# Editing a minibinder against ribosomal protein L25

Target, 50S ribosomal protein L25 from a Chlamydiota bacterium (possibly one domain of it): MKLNASTCSRESKRDIKLMKLDGFIPAIIYKKGEASHKIRILKKEFEAHLRHIEKGHLATTVFTVHMNGKDEKMIVKGIEYTKTTYEVLHIDFQPLTEGHIKVRVPVVLLGEKDCEAVKAGFSLKQAKRFIRVEAPVKHIPAKFEINVRSLQPREKVRVADLQKEAHVRILAADNELIVTASK

Starting binder, 71 residues: GEERRQDLLEVYRNLLRDIEEMGFEEEFAEEIGDIEELIEELEEGEDHFDEMRINNYEIIAMYRARKAAAQ

The predicted pose of the binder on its target:
């Protein structure tokens, strides 16, 4: 997911307005111990990439930001947009090399079509579509996959059942329900 | 805090209205359910607004692309 970026000066509200009219999104790169790096990215490039991101996966998608002949991998730390037209106003990026972040990681069910409980007339109820984690940015999992092929009627999958990952702290309680097969 | 919760609720409610007004309900049936669940999470007290804004923007982007295609 490559984004062409350049540094920019934001000395006035007019500068920001002109940038947006020219098809750019103002953004910053967060780096601990440094002043925020003010950049701009192309709106059309960002929007084109969004069409290829699986629903729920933006927060764990790694973008390659190309600037000054160099590539740096980053995730979206923050996004601002308007309430009525939904135009993106600002993006905060965090480089994979820059510390820890808390993110909502998508939970993806595998084997739903072959699920034993579904074949027996039960429905899958996914109580958590996302699980919050804290981890170094470079260790953020893209998703949690839960194979439900062998899930039995009334069986439950809970946070405690997730495979533990090094450096990833799950911020949900062990007894919280993720998915069950219920009527 | 509460102001940020209401801002997100407004976005989601506007999006549901916009989908209906454009006639996209059947096409966006799954996304409507996702948005309704997000509204319920906010109403039940979920307070990780910045994280939620990121995760739901894909639905908004899907809507914007579909609207643009309809011109």
């Amino acid at each position: 997911m490559k984004l062409n970026a350049s540094t920019c000066s934001r000395e006035s509200k007019r500068d920001i307005k002109l940038m947006k009219l020219d098809g750019f999104i103002p953004a910053i790169i967060y780096k601990k111990g440094e002043a925020s790096h003010k950049i701009r990215i192309l709106k059309k490039e960002f929007e084109a990439h969004l069409r290829h991101i699986e629903k729920g996966h933006l927060a764990t998608t790694v973008f390659t930001v190309h600037m000054n002949g160099k590539d740096e991998k980053m995730i979206v730390k923050g996004i601002e947009y308007t309430k009525t037209t939904y135009e993106v106003l600002h993006i905060d990026f965090q480089p994979l090399t820059e510390g820890h972040i808390k993110v909502r990681v998508p939970v993806v069910l595998l084997g739903e079509k072959d699920c034993e409980a579904v074949k027996a007339g039960f429905s899958l109820k996914q109580a958590k579509r996302f699980i919050r984690v804290e981890a170094p940015v470079k260790h953020i999992p893209a998703k949690f996959e839960i194979n439900v092929r062998s899930l039995q009627p009334r069986e439950k999958v809970r946070v405690a059942d997730l495979q533990k990952e090094a450096h990833v702290r799950i911020l949900a309680a062990d007894n919280e329900l993720i998915v069950t097969a219920s009527k | 805090g509460e102001e940020r919760r209401q801002d997100l609720l407004e976005v989601y409610r506007n999006l549901l209205r916009d989908i209906e007004e454009m006639g996209f309900e059947e096409e966006f049936a799954e996304e409507i359910g996702d948005i309704e669940e997000l509204i319920e999470e906010l109403e039940e007290g979920e307070d990780h607004f910045d994280e939620m804004r990121i995760n739901n923007y894909e639905i908004i982007a899907m809507y914007r692309a579909r609207k643009a295609a309809a011109q």

The binder has three helices. Helix 3 lies across the target strand from Val76 to Tyr81 and the loop from Lys55 to Ala59. Helix 1 meets target Lys83 and Tyr86, while acidic residues on helix 2 face target Lys55, Arg104 and Arg129.

All structures and outcomes here are computed predictions, judged at the interface rather than measured. Each design edits the parent sequence, meaning the best binder so far.

## Glu30Gln, Asn55Gln and Asn56Leu

What comes of neutralizing Glu30 and replacing two helix 3 asparagines? The design ranks better and becomes the parent sequence. Gln30 trades a salt bridge with target Lys55 for contact with Arg129. Gln55 still hydrogen-bonds to target Arg104, though not to Gly56, and Leu56 gives up a bond to target Tyr81. Binder Glu51 gains a salt bridge with target Arg104, which may help offset these losses.

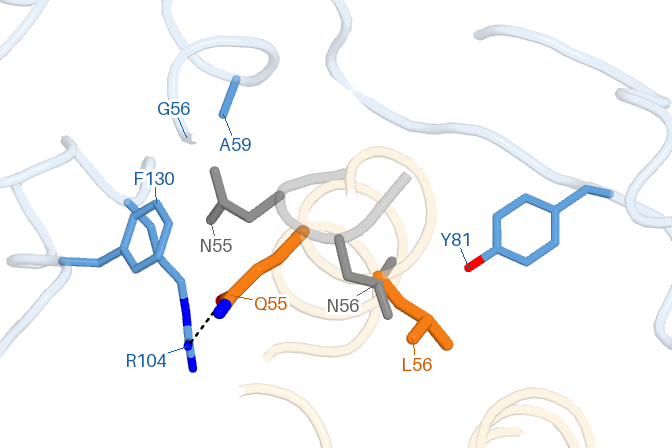
Asn55Gln and Asn56Leu near target Tyr81, Arg104 and Phe130, with old side chains gray, new ones orange and target residues blue. Each close-up shows one of several predicted models, with close polar atoms joined by dashes; some don't hold up in repeat predictions, and the text doesn't count them.

## Gln30Met, Glu51Ser and Ile54Glu

How does the binder fare with Met30, Ser51 and Glu54? It ranks far lower. Ile54 nestles among target Leu58, Ala59 and Val76 to Gly78, whereas glutamate finds no lasting contact, and the binder shifts. Burying a charge there is probably costly, but Ser51 also loses salt bridges to target Arg104 and Arg132.

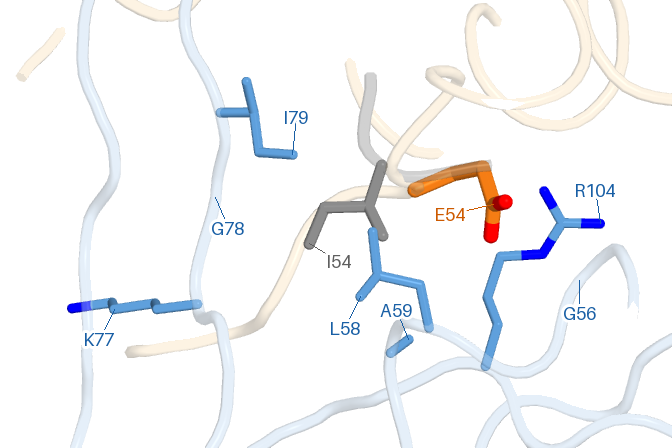
Ile54Glu beside target Leu58, Ala59, Lys77 and Gly78.

## Gln30Glu and Ile60Phe

What if Glu30 returns alongside an aromatic residue at 60? Binding is predicted to be weaker. Glu30 pairs with target Lys55 and Arg129, but Phe60 touches only target Tyr86, where isoleucine also reaches Tyr81. The flat ring may fit these tyrosines less well.

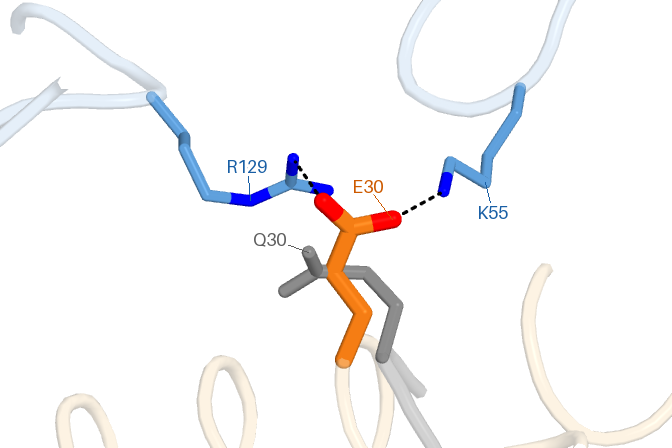
Gln30Glu with target Lys55 and Arg129.

## Val11Glu and Glu41Lys

What follows from adding an acid to helix 1 and reversing a charge on helix 2? The design ranks much worse. Glu11 hydrogen-bonds to target Tyr81 but lacks valine's contact with Tyr86. Lys41 forfeits the salt bridge to target Arg104 and sits near target Lys128, which probably repels it.

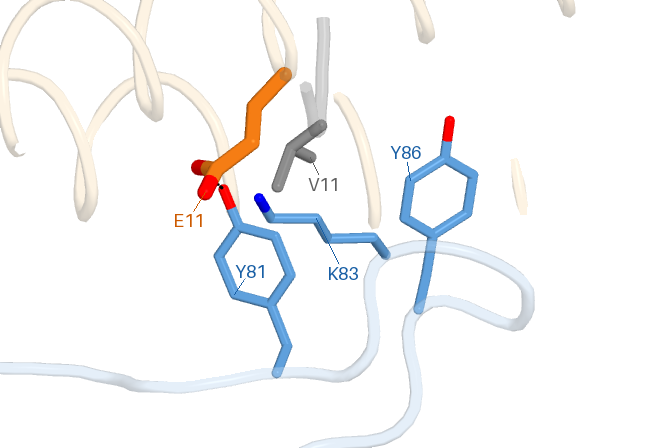
Val11Glu among target Tyr81, Lys83 and Tyr86.

## Asn14Asp, Leu15Phe and Gln55Asn

Where do Asp14, Phe15 and a restored Asn55 leave the binder? It ranks far below the parent sequence. Helix 1 loses the hydrogen bonds from positions 14 and 15 to target Lys83 and Tyr86, likely loosening its hold on that loop. The shorter Asn55 reaches target Arg104 but not Phe130.

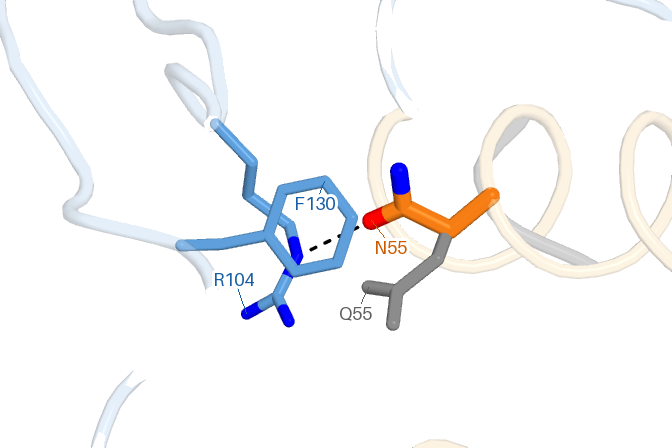
Gln55Asn with target Arg104 and Phe130.

## Asp34Glu, Asp50Gln and Glu58Tyr

What happens when three acids become Glu34, Gln50 and Tyr58? The result ranks lower. Glu58 hydrogen-bonds to the backbone of target Gly56, His57 and Leu58, while tyrosine merely rests against Lys55. Glu34 loses the salt bridge to target Arg129. New bonds from Gln50 to target Ile79 and Glu80 apparently cannot compensate.

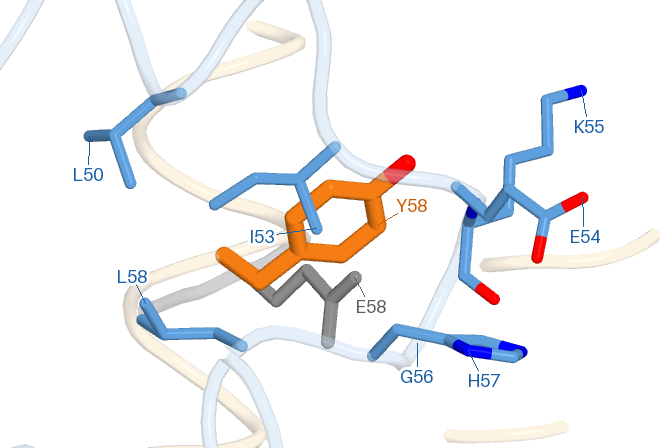
Glu58Tyr against the target loop from Ile53 to Leu58.

## Arg53Val and Leu56Val

Do two valines on helix 3 make a difference? The ranking is about the same, and the parent sequence stays. Val53 replaces a hydrogen bond to target Ile79 with nonpolar contact and keeps its backbone bond to target Tyr81, perhaps an even trade. Position 56 only grazes that tyrosine either way.

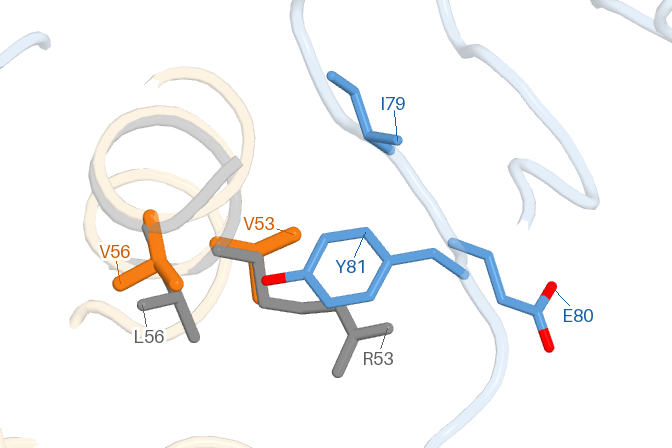
Arg53Val and Leu56Val near target Ile79, Glu80 and Tyr81.

## Asp7Glu and Gln55Met

How do a longer acid at 7 and methionine at 55 compare? This design is predicted to bind more weakly. Glu7 touches target Lys83 without the former salt bridge, and Met55 lies against target Arg104 and Phe130 without glutamine's hydrogen bond. Contact alone seems a poor substitute for these polar pairings.

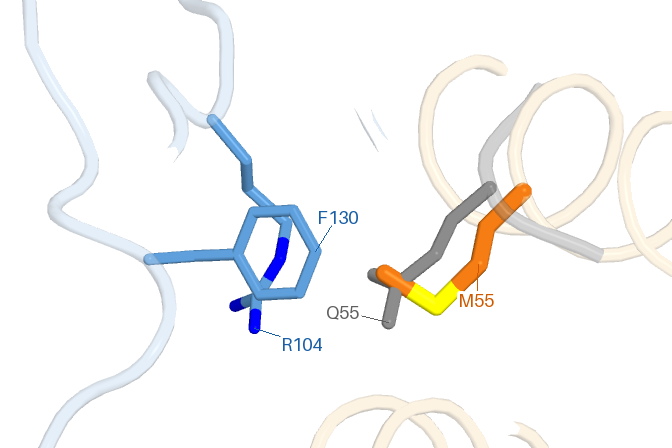
Gln55Met beside target Arg104 and Phe130.

## Gln30Asp and Arg64Tyr

What is the effect of Asp30 together with Tyr64? The design ranks worse. Late in helix 3, Tyr64 bonds to the backbone of target Thr85 instead of Tyr86 and cannot replace arginine's salt bridge to target Glu47. The short Asp30 scarcely reaches target Arg129. Either loss could matter.

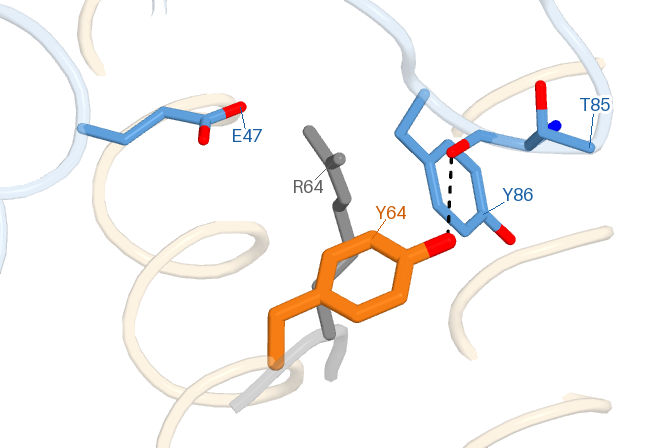
Arg64Tyr with target Glu47, Thr85 and Tyr86.

## Asn14Leu, Gln30His and Asp50Trp

What do Leu14, His30 and Trp50 bring? Predicted binding is far weaker. His30 and Trp50 make much the same contacts as their predecessors, but Leu14 loses asparagine's hydrogen bonds to target Lys83 and Tyr86. That makes position 14 the likeliest cause, though it is not tested alone.

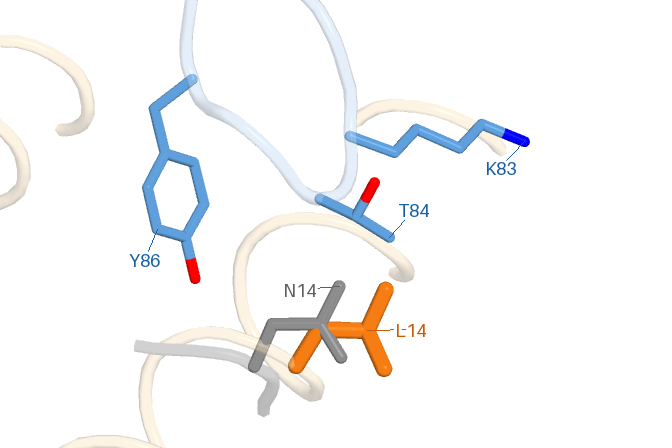
Asn14Leu next to target Lys83, Thr84 and Tyr86.

## Gln55Tyr and Glu58Val

How does helix 3 take tyrosine at 55 and valine at 58? The design ranks much lower. Tyr55 still touches target Phe130 but drops the bond to Arg104. Val58 stays against target Lys55 and Leu58, yet its hydrocarbon side chain cannot bond to the loop backbone. The missing hydrogen bonds plausibly explain the fall.

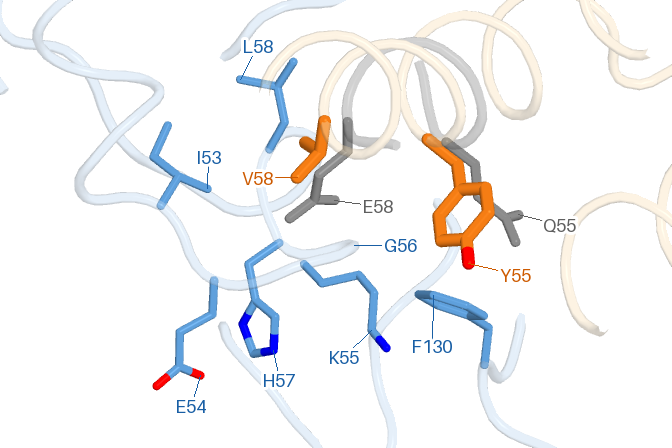
Gln55Tyr and Glu58Val with target Lys55, Gly56, Leu58 and Phe130.

## Tyr12Asn and Arg53Lys

What results from Asn12 and a different base at 53? The design is predicted to bind more tightly and becomes the parent sequence. Lys53 exchanges arginine's bond to the target Ile79 backbone for a salt bridge with Glu80, while still holding Tyr81. That pairing may be the gain. Position 12 has no stable target contact before or after, but an indirect effect remains possible.

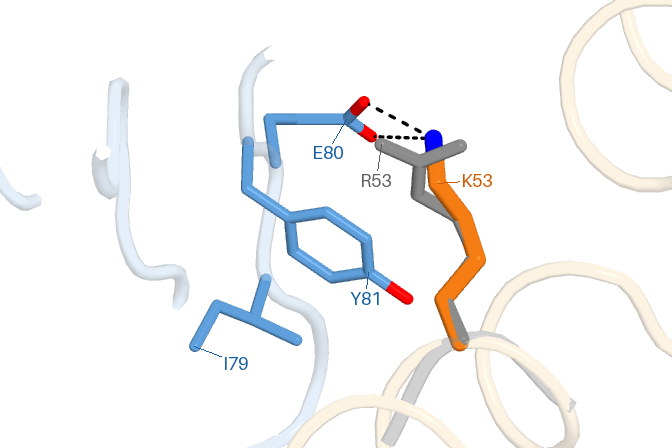
Arg53Lys alongside target Ile79, Glu80 and Tyr81.

## Glu37Asn and Glu41Asp

What if two helix 2 glutamates shorten to Asn37 and Asp41? The binder ranks lower. Asn37 gains bonds to the backbone of target Ala127 and Arg129, and Asp41 keeps the salt bridge to target Arg104, so their own contacts do not explain it. Nearby, binder Gln30 and Asp34 lose some contact with target Arg129.

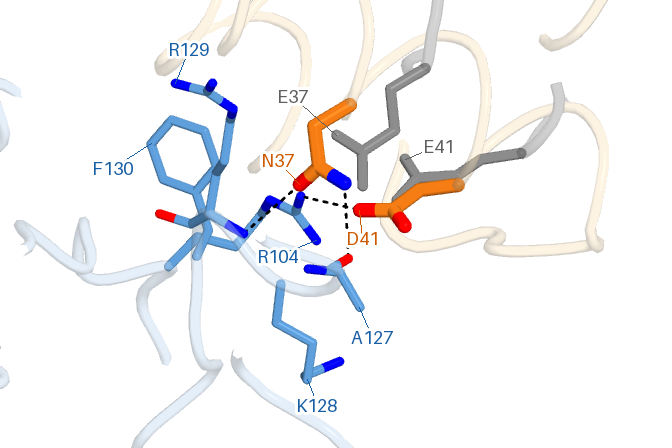
Glu37Asn and Glu41Asp near target Arg104, Ala127 and Arg129.

## Leu8Trp, Ile54Val and Gln55Asn

How does a bulky Trp8 combine with the smaller Val54 and Asn55? Together they rank worse. Trp8 gains contact with target Tyr81, while binder Val11 loses it. Val54 no longer reaches target Val76 or Lys77, and Asn55 misses target Phe130, suggesting that the shorter side chains underfill the site.

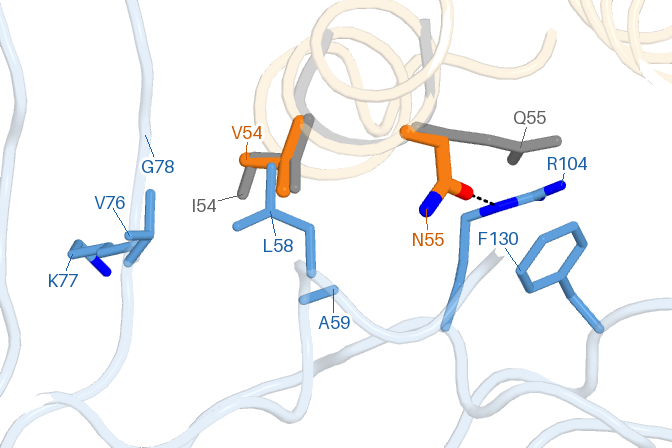
Ile54Val and Gln55Asn with target Leu58, Val76, Lys77, Arg104 and Phe130.

## Glu51Tyr, Glu58Arg and Ala65Gly

What do Tyr51, Arg58 and Gly65 do on helix 3? The design is predicted to bind far more weakly. Tyr51 loses the salt bridges to target Arg104 and Arg132. Arg58 loses the loop backbone bonds and brings positive charge beside target Lys55. Gly65 removes only a marginal contact, though glycine can destabilize a helix.

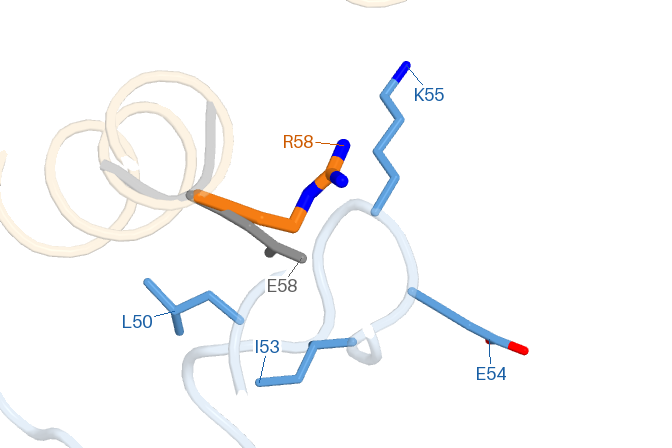
Glu58Arg near target Ile53 and Lys55, with the old binder laid onto the new pose.

## The final design and what the target wants

The best design overall comes from the Tyr12Asn and Arg53Lys step and also carries Glu30Gln, Asn55Gln and Asn56Leu. It ranks far better than the start.

Final sequence: GEERRQDLLEVNRNLLRDIEEMGFEEEFAQEIGDIEELIEELEEGEDHFDEMKIQLYEIIAMYRARKAAAQ

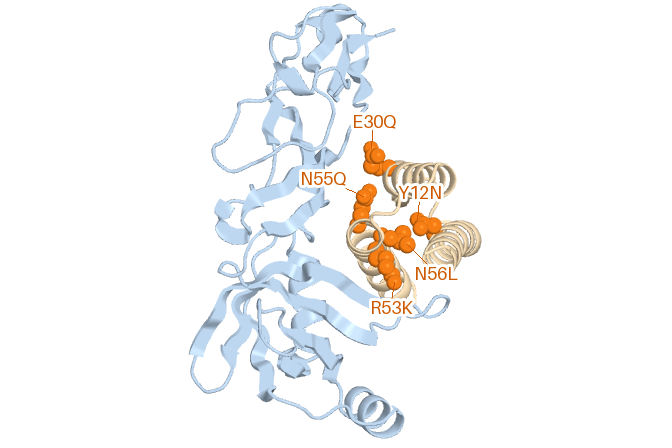
The final complex, with the target pale blue, the binder pale orange and side chains that differ from the start as orange spheres.

Because the edits come in groups, preferences at single positions are inferences. On binder helix 3, the predictions favor isoleucine at 54 to fill the patch around target Leu58 and Val76, and glutamate at 58 to accept hydrogen bonds from the target loop backbone. They also favor glutamine at 55, long enough to span target Arg104 and Phe130. Binder Val11, Tyr57 and Ile60 cover target Tyr81, and Asn14 ties helix 1 to target Lys83 and Tyr86.

Around this core, the predictions favor complementary charges: acids at binder positions 7, 34, 41 and 51 for target Lys83 and the arginines, and Arg64 for target Glu47. Lysine suits position 53 opposite target Glu80, although valine appears to do about as well there as arginine. The changes to avoid are charges at 11 or 54, a smaller side chain at 54, positive residues at 41 or 58, and replacements that remove the polar bonds at 14, 51, 55 or 58.